Student: What is the target, and where does the binder sit?

Tutor: It is an AraC/XylS-type helix-turn-helix domain-containing protein from a Bacteroidota bacterium, possibly just one domain of it. The binder, a nanobody, is modelled against a site made of helices and neighbouring loops. All structures and outcomes here are computed, with nothing measured in a lab.

Student: The target sequence is: MKPSKHEHDLVLKAIIEHYTSTQFTAQRLAEIIGITEKRLNDICHTHFGKTPARLIQNYRIQRALEYHAEMGEENFNCILVGFDNHRRYVTALKKYRSTLKQ

The starting nanobody is: EVQLVESGGGVVQPGGSLRLSCAASGSVSGIKIEAWYRQAPGKQRELVALINVKDPTISADSVKGRFTISRVNAKDTVYLQMNSLRPEDTALYYCYMLRLVSRRHHDYWGQGTLVTVSS

The two are predicted to dock like this:
């Protein structure tokens, strides 16, 4: 069994490499790095305190906020960070901000 | 680094067609998103069409059915086929690419090519 630090790094690398795809899910993440969804859940809980799906969503929102700062909010389109539905993006953004008490 | 050069803009009558090209040079490995934006006089820049490697291509509602983004075999050149052009399509058209290398994001913009639709 590989060290947990190695699996932690594989999860982060896969999210960074694939988050822009609207079809990138927690299931797809597990497939890409070659582990079970159960193992992925364990890794994400242990090292990040979050589900894989929330980890992906949070990364997408973090990138969206960087886009807002760089190009302005009106020039941003949520497809750039892997959301294919604007309503879903707005909901995720609001949820992310509420957890940070901004 | 990556440099983007757009070409194919010009003056065309309503109902006409144009094909824009975006040639990428330099270190083109790691391109994840390729897109066309446009900016009309007095308006904000807006996304027109986008390719994400693993997704169906996306077009803005205002150009859906009329504009098609595509890439030829190499990742070095992206095209925007514009059909049934209207005066409101008059804008400066920009090529955009997102590159990911060593976990870092690099955004690249071209200088733009002008499309004028007028009778």
């Amino acid at each position: 069994m590989k060290p947990s630090k190695h699996e932690h790094d594989l999860v982060l690398k896969a999210i960074i490499e694939h988050y822009t795809s609207t079809q990138f899910t927690a299931q797809r993440l597990a497939e890409i790095i070659g582990i079970t969804e159960k193992r992925l859940n364990d890794i994400c809980h242990t090292h990040f305190g979050k589900t894989p799906a929330r980890l992906i969503q949070n990364y997408r929102i973090q990138r969206a906020l960087e886009y807002h700062a760089e190009m302005g909010e009106e020039n941003f389109n949520c497809i750039l960070v892997g959301f294919d539905n604007h309503r879903r993006y707005v909901t995720a953004l609001k949820k992310y901000r509420s957890t940070l008490k901004q | 680094e990556v440099q983007l050069v757009e070409s194919g803009g010009g003056v065309v009558q309503p109902g006409g067609s144009l094909r824009l090209s975006c040639a990428a040079s330099g270190s083109v490995s790691g391109i994840k998103i390729e897109a066309w934006y446009r900016q009309a006089p007095g308006k904000q820049r807006e996304l027109v069409a986008l390719i994400n490697v693993k997704d169906p291509t996306i077009s803005a509602d205002s150009v859906k059915g009329r504009f098609t983004i595509s890439r030829v075999n190499a990742k070095d050149t992206v095209y925007l086929q514009m059909n049934s052009l209207r005066p409101e399509d008059t804008a400066l058209y920009y090529c955009y690419m997102l590159r990911l290398v060593s976990r870092r994001h690099h955004d690249y913009w071209g200088q733009g090519t002008l499309v004028t639709v007028s009778s």

How do I follow the edits?

Tutor: Numbering is sequential along each chain, with no antibody scheme, and residues are the binder's unless marked as the target's. Each round is compared with the reference, the best design so far.

Student: Round 1 is I33->V + L98->F + L100->I. I33 rests on target T20 and L80, L98 grazes target Y19, T20, R63 and Y67, and L100 lies against target I16 and E17. What happens?

Tutor: Predicted binding is weaker, so the reference stays. The binder cannot be placed reliably, and the three edits' effects cannot be separated.

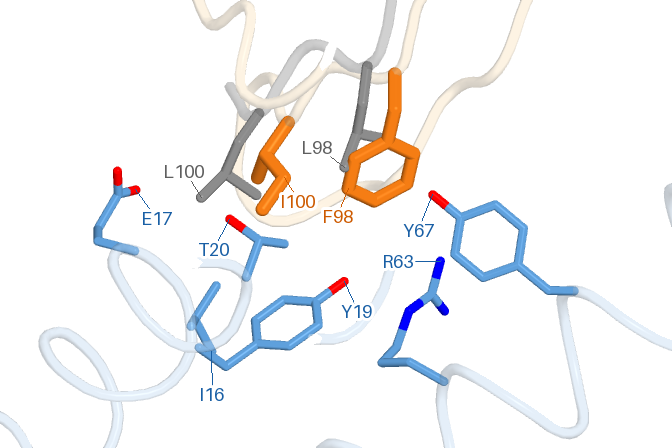
L98->F and L100->I near target I16, E17, Y19 and Y67, with old side chains gray, new ones orange and target residues blue. Each close-up shows one of several predicted models, with close polar atoms joined by dashes; the discussion ignores those that don't recur across predictions.

Student: What about I33->V alone, in CDR1 against target T20 and L80?

Tutor: It is predicted to be deleterious and is dropped. Again the placement is uncertain. Valine is one carbon shorter and may fail to span those target residues.

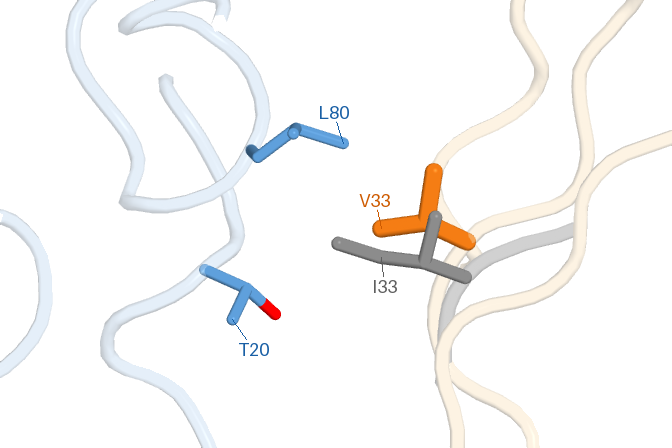
I33->V beside target T20 and L80.

Student: Round 3 is I58->Y, in CDR2, where isoleucine touches target I79. How does it fare?

Tutor: The modelled interaction gets much stronger, and this becomes the reference. Y58 still meets target I79, and its broad ring probably covers that hydrophobic side chain better.

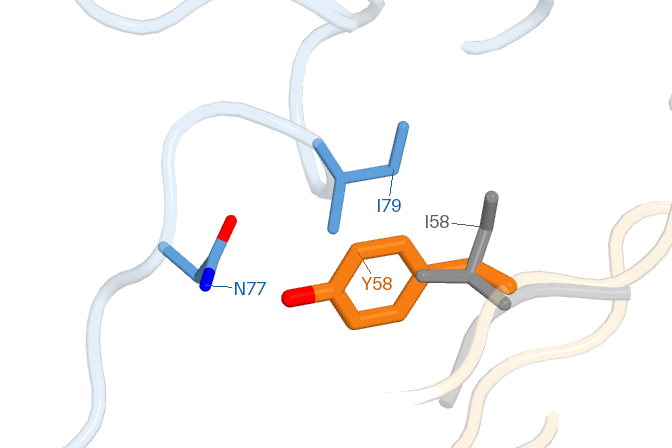
I58->Y beside target N77 and I79.

Student: And Y58->F, removing the hydroxyl from the ring on target I79?

Tutor: That is predicted to be neutral, so Y58 stays. Phenylalanine keeps the contact, though Y37 loses touch with target N75. The ring seems to matter more than the hydroxyl.

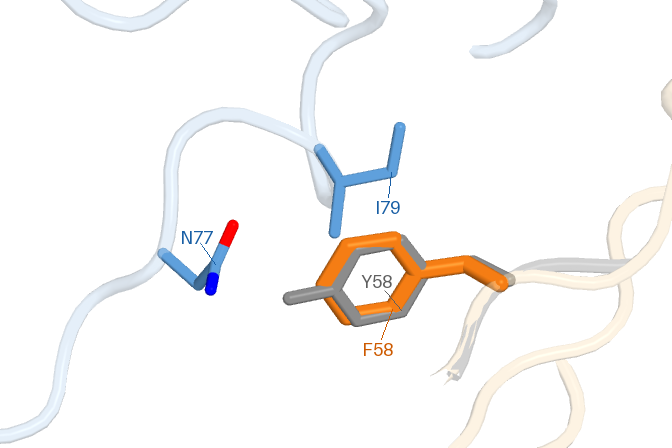
Y58->F beside target N77 and I79.

Student: Round 5 is P56->D. This CDR2 proline only brushes target Q23. What follows?

Tutor: Predicted binding is far weaker, and P56 stays. No dependable arrangement emerges to explain it. Aspartate might alter the loop's shape or add unwelcome charge beside D55.

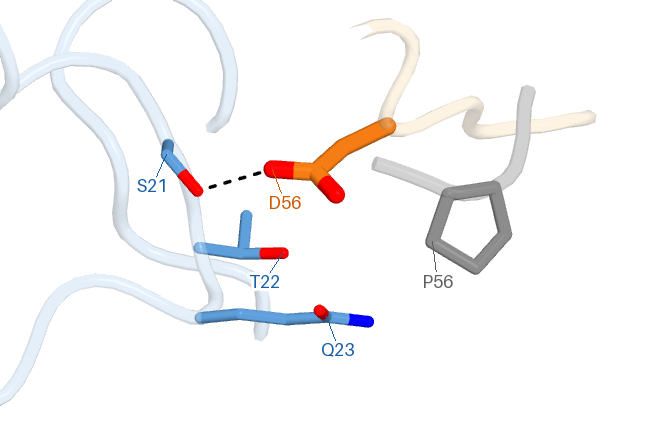
P56->D near target S21, T22 and Q23.

Student: What of N52->D, where the CDR2 asparagine hydrogen-bonds to the side chain and backbone of target T20?

Tutor: The modelled interaction gets weaker, so the edit is discarded. D52 keeps the side-chain bond but loses the backbone bond, plausibly because aspartate has no hydrogen to donate to a carbonyl.

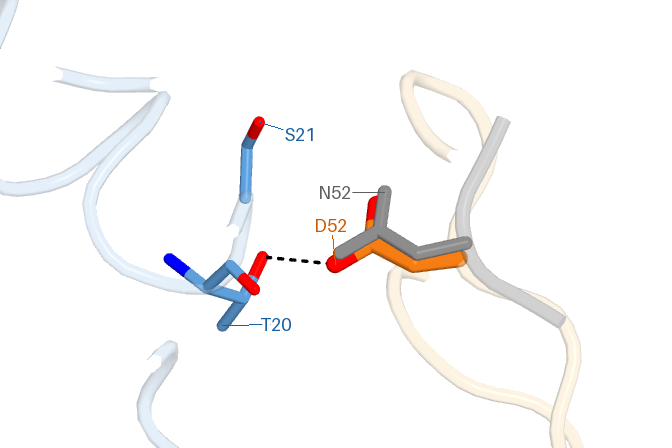
N52->D beside target T20 and S21.

Student: Round 7 is I33->H, at the contact with target T20 and L80. What does a ring do there?

Tutor: Predicted binding is about the same, and I33 stays. Histidine touches both and hydrogen-bonds to the backbone of target L80. However, N52 loses its bonds to target T20 and L50 leaves target L80, so gains and losses may cancel.

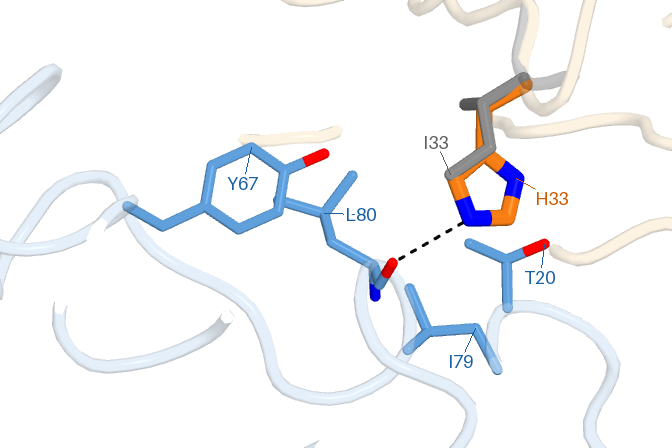
I33->H among target T20, Y67, I79 and L80.

Student: And Y96->V, in CDR3, where tyrosine leans on target M71?

Tutor: It is predicted to be neutral and is not kept. Valine has no lasting contact, and K32, L100 and H105 each lose an interaction. New packing, including H105 on target Y67 and D107 on target M71, may compensate.

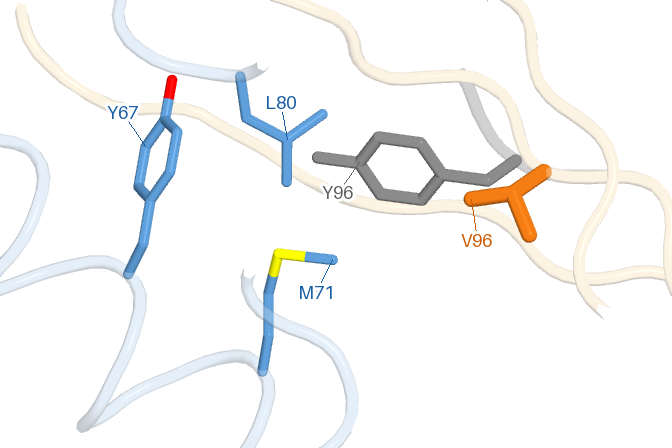
Y96->V near target Y67, M71 and L80.

Student: Round 9 is K32->L. That CDR1 lysine forms a salt bridge with target E17. What is the result?

Tutor: Predicted binding is stronger, and L32 joins the reference. Leucine settles against target T20, while Y58 gains a hydrogen bond to target N77 and H105 reaches target Y59. Exposed salt bridges compete with water, so nonpolar packing may be worth more here.

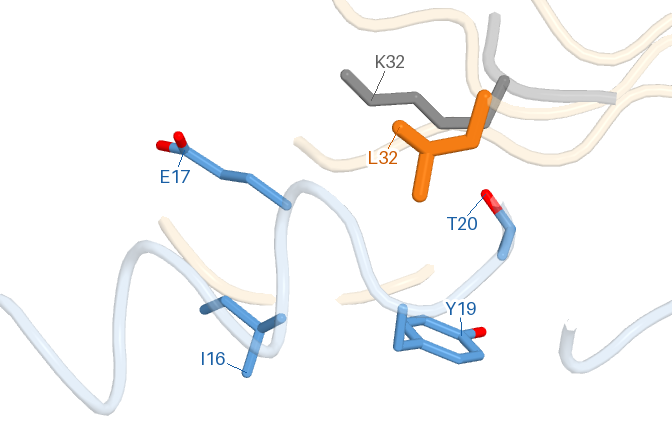
K32->L near target I16, E17, Y19 and T20.

Student: What about D55->Q? This CDR2 aspartate touches and hydrogen-bonds to target S21 and T22, including the latter's backbone.

Tutor: The edit is predicted to be deleterious, so D55 stays. Glutamine keeps the hydrogen bonds but loses the packing against target S21. The shorter side chain may fit this loop more snugly.

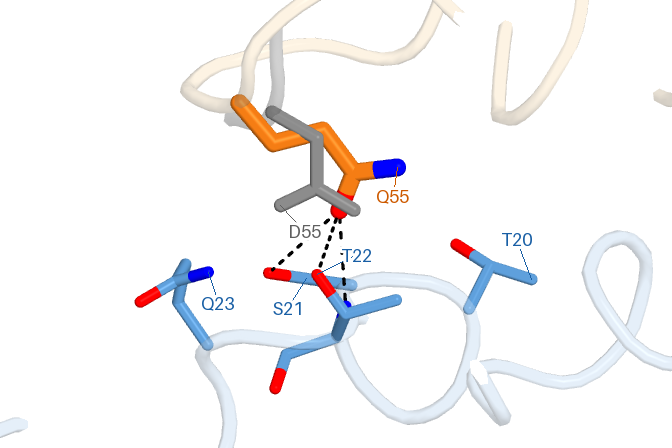
D55->Q beside target T20, S21, T22 and Q23.

Student: Round 11 is I33->G + Y96->I + L100->Y. I33 meets target T20 and L80, Y96 now hydrogen-bonds to target Y67, and L100 touches target I16 and E17. How do they do?

Tutor: The modelled interaction gets weaker, and none is kept. G33 and I96 make no stable contact, and Y100 retains only target I16. Lost contact is a likely cause, but no single edit can be blamed.

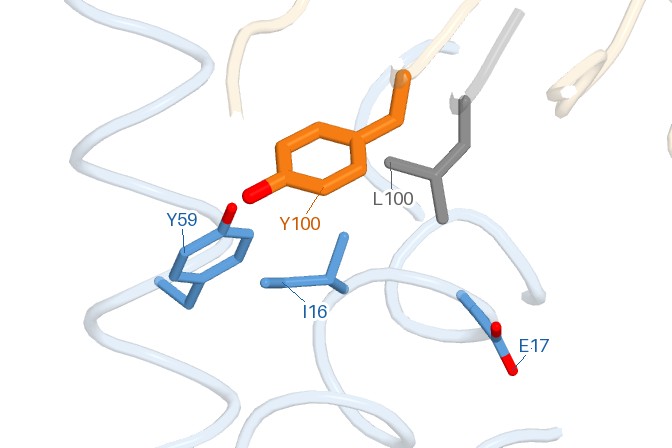
L100->Y near target I16, E17 and Y59.

Student: And N52->K + D107->H? N52 hydrogen-bonds to target T20, while D107 in CDR3 sits near target E70, another negative charge.

Tutor: The pair is predicted to be beneficial and is carried forward. K52 lies against target T20 and I79 and bonds to both backbones. H107 touches target Y67 and M71 and hydrogen-bonds to target E70. Bridging two loops, relieving repulsion, or both may outweigh the hydrogen bonds that Y58 and Y96 lose.

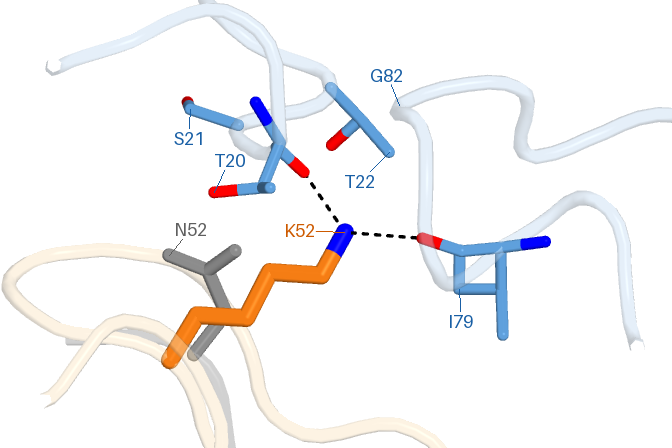
N52->K among target T20, S21, I79 and G82.

Student: Round 13 is P56->S, with proline now resting on target Q23. What happens?

Tutor: Predicted binding is weaker, so the reference stands. Serine loses that contact, and D55 loses its hydrogen bonds to target T22. Proline's rigidity may help position its neighbour in this version of the loop.

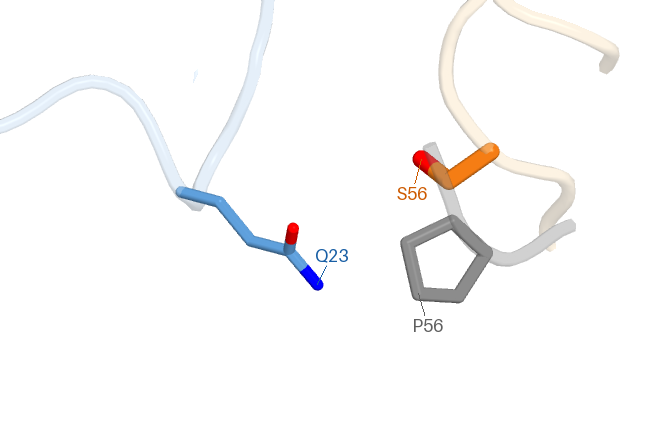
P56->S beside target Q23.

Student: What about L32->Y + I33->T + K52->I? All three touch target T20, with I33 also on target L80 and K52 on target I79.

Tutor: The modelled interaction gets much weaker, and the set is dropped. Y32 has no settled partner, T33 only skims the target, and I52 touches target T20 without either backbone bond. Together they probably loosen the hold on both target loops.

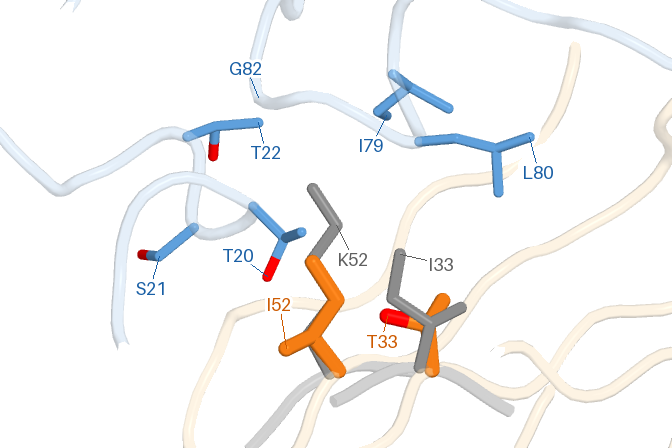
K52->I and I33->T near target T20, I79 and L80.

Student: Round 15 is K52->T + P56->H. K52 links target T20 and I79, and P56 meets target Q23. The outcome?

Tutor: It is predicted to be deleterious, and neither is kept. Histidine still reaches target Q23, but threonine only grazes target T20 and S21, and D55 loses contacts. Threonine looks too short to bridge the loops, though histidine may contribute too.

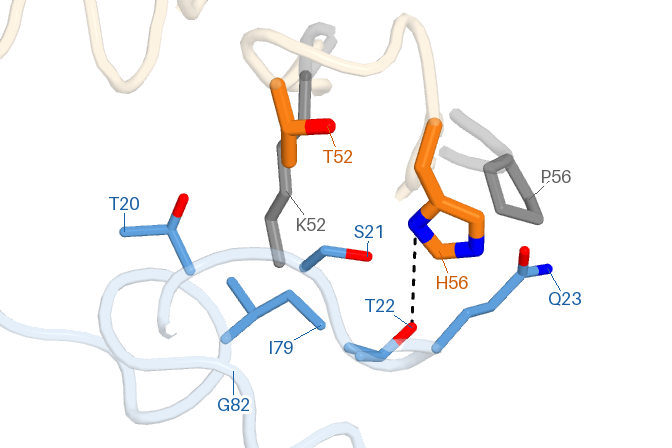
K52->T and P56->H near target T20, S21, Q23 and I79.

Student: And E34->M + K54->D + P56->S? E34 in CDR1 and K54 in CDR2 have no regular target partner, while P56 touches target Q23.

Tutor: Predicted binding is stronger, and all three enter the reference. D54 hydrogen-bonds to target S21 as D55 lets go of it, while M34 and S56 make no persistent contact. Since P56->S alone is deleterious in the predictions, one or both companions apparently offset or alter its effect.

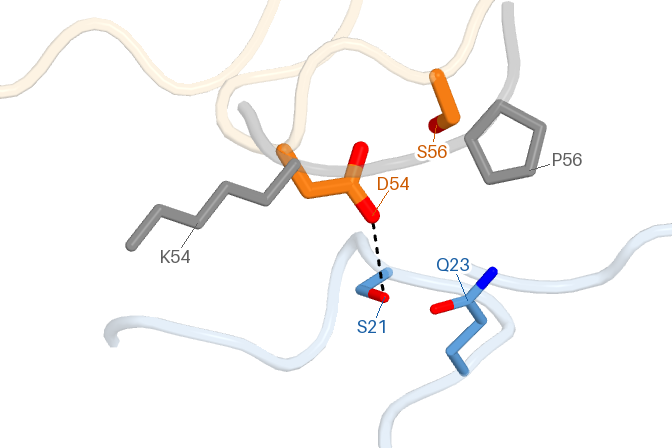
K54->D and P56->S beside target S21 and Q23.

Student: Round 17 is Y96->I alone, with tyrosine lying against target M71. What does it do?

Tutor: Predicted binding is far weaker, so Y96 stays. Isoleucine hardly reaches target M71, and L32, Q44 and L50 lose packing, suggesting a wider shift. Valine is neutral in round 8, so losing the ring cannot be the whole explanation. The changed reference or isoleucine's shape may matter.

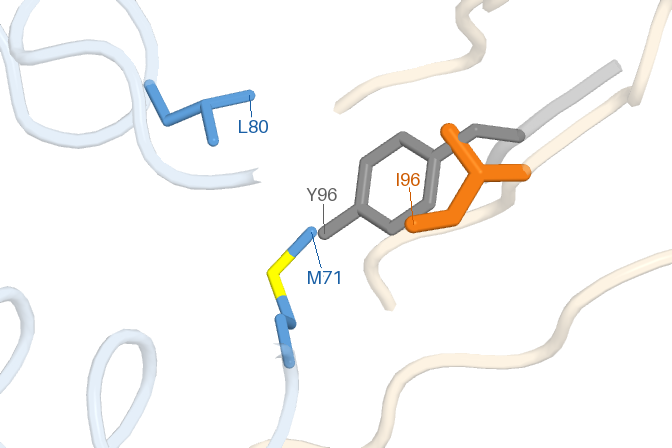
Y96->I near target M71 and L80.

Student: What of V101->Y, at a CDR3 position with no consistent target contact?

Tutor: The modelled interaction is essentially unchanged, and V101 stays. Tyrosine finds no partner either, probably because this position lies outside the interface.

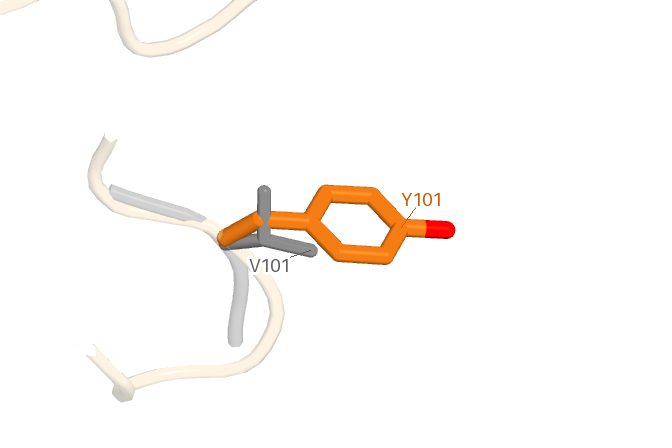
V101->Y, with no target residue near enough to draw.

Student: Round 19 is L100->V + R103->Q. Both CDR3 residues touch target I16, and L100 also meets target E17. How does that go?

Tutor: It is predicted to be neutral, leaving the reference in place. Both replacements still touch target I16, which may be enough, and arginine's charge appears dispensable in this pairing.

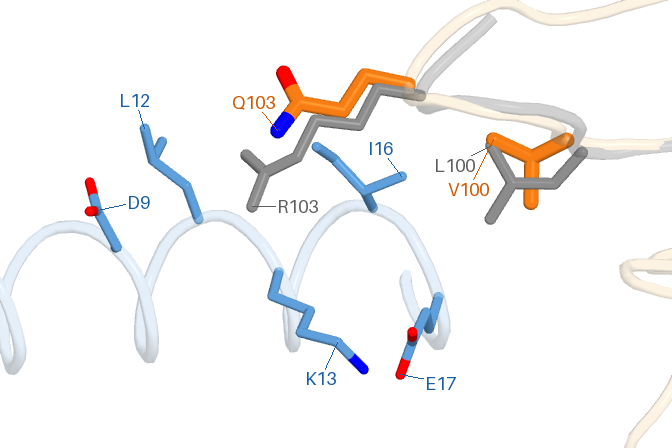
R103->Q and L100->V near target K13, I16 and E17.

Student: Which design is best overall?

Tutor: The round 16 design, carrying K32->L + E34->M + N52->K + K54->D + P56->S + I58->Y + D107->H. Its interface is confidently modelled, and its predicted binding is far stronger than the start's.

Its sequence is: EVQLVESGGGVVQPGGSLRLSCAASGSVSGILIMAWYRQAPGKQRELVALIKVDDSTYSADSVKGRFTISRVNAKDTVYLQMNSLRPEDTALYYCYMLRLVSRRHHHYWGQGTLVTVSS

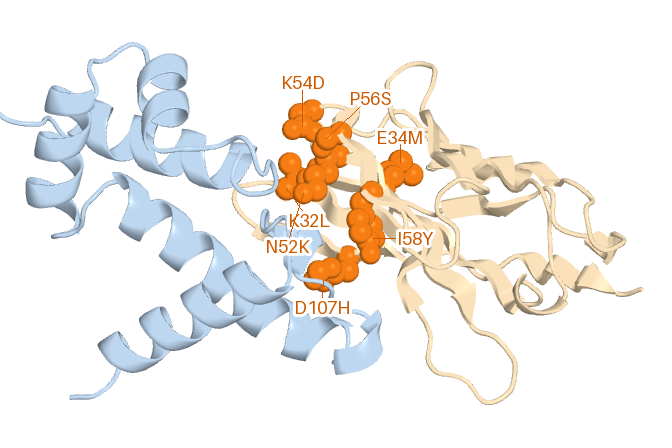
The final complex, with the target pale blue, the binder pale orange and side chains that differ from the start as orange spheres.

Student: So what does this target want from a binder?

Tutor: At the target's loops, the predictions favor an aromatic ring at binder position 58 over target I79, leucine at 32 against target T20, and a side chain at 33 that spans target T20 and L80, as isoleucine or histidine does. Within combined edits, they also favor a long hydrogen-bond donor at 52 and aspartate at 54 beside target S21.

Along the helices, the favored design has Y96 on target M71, H105 against target Y59 and Y67, and L100 and R103 covering target I16. Histidine replaces the acid at 107 near target E70, though that edit is never tested alone.

The predictions disfavor shrinking 33, aspartate at 52 or 56, glutamine at 55, isoleucine at 96, and combinations that remove the K52 bridge. Positions 56 and 96 seem sensitive to context, so judge them alongside the rest of the binder.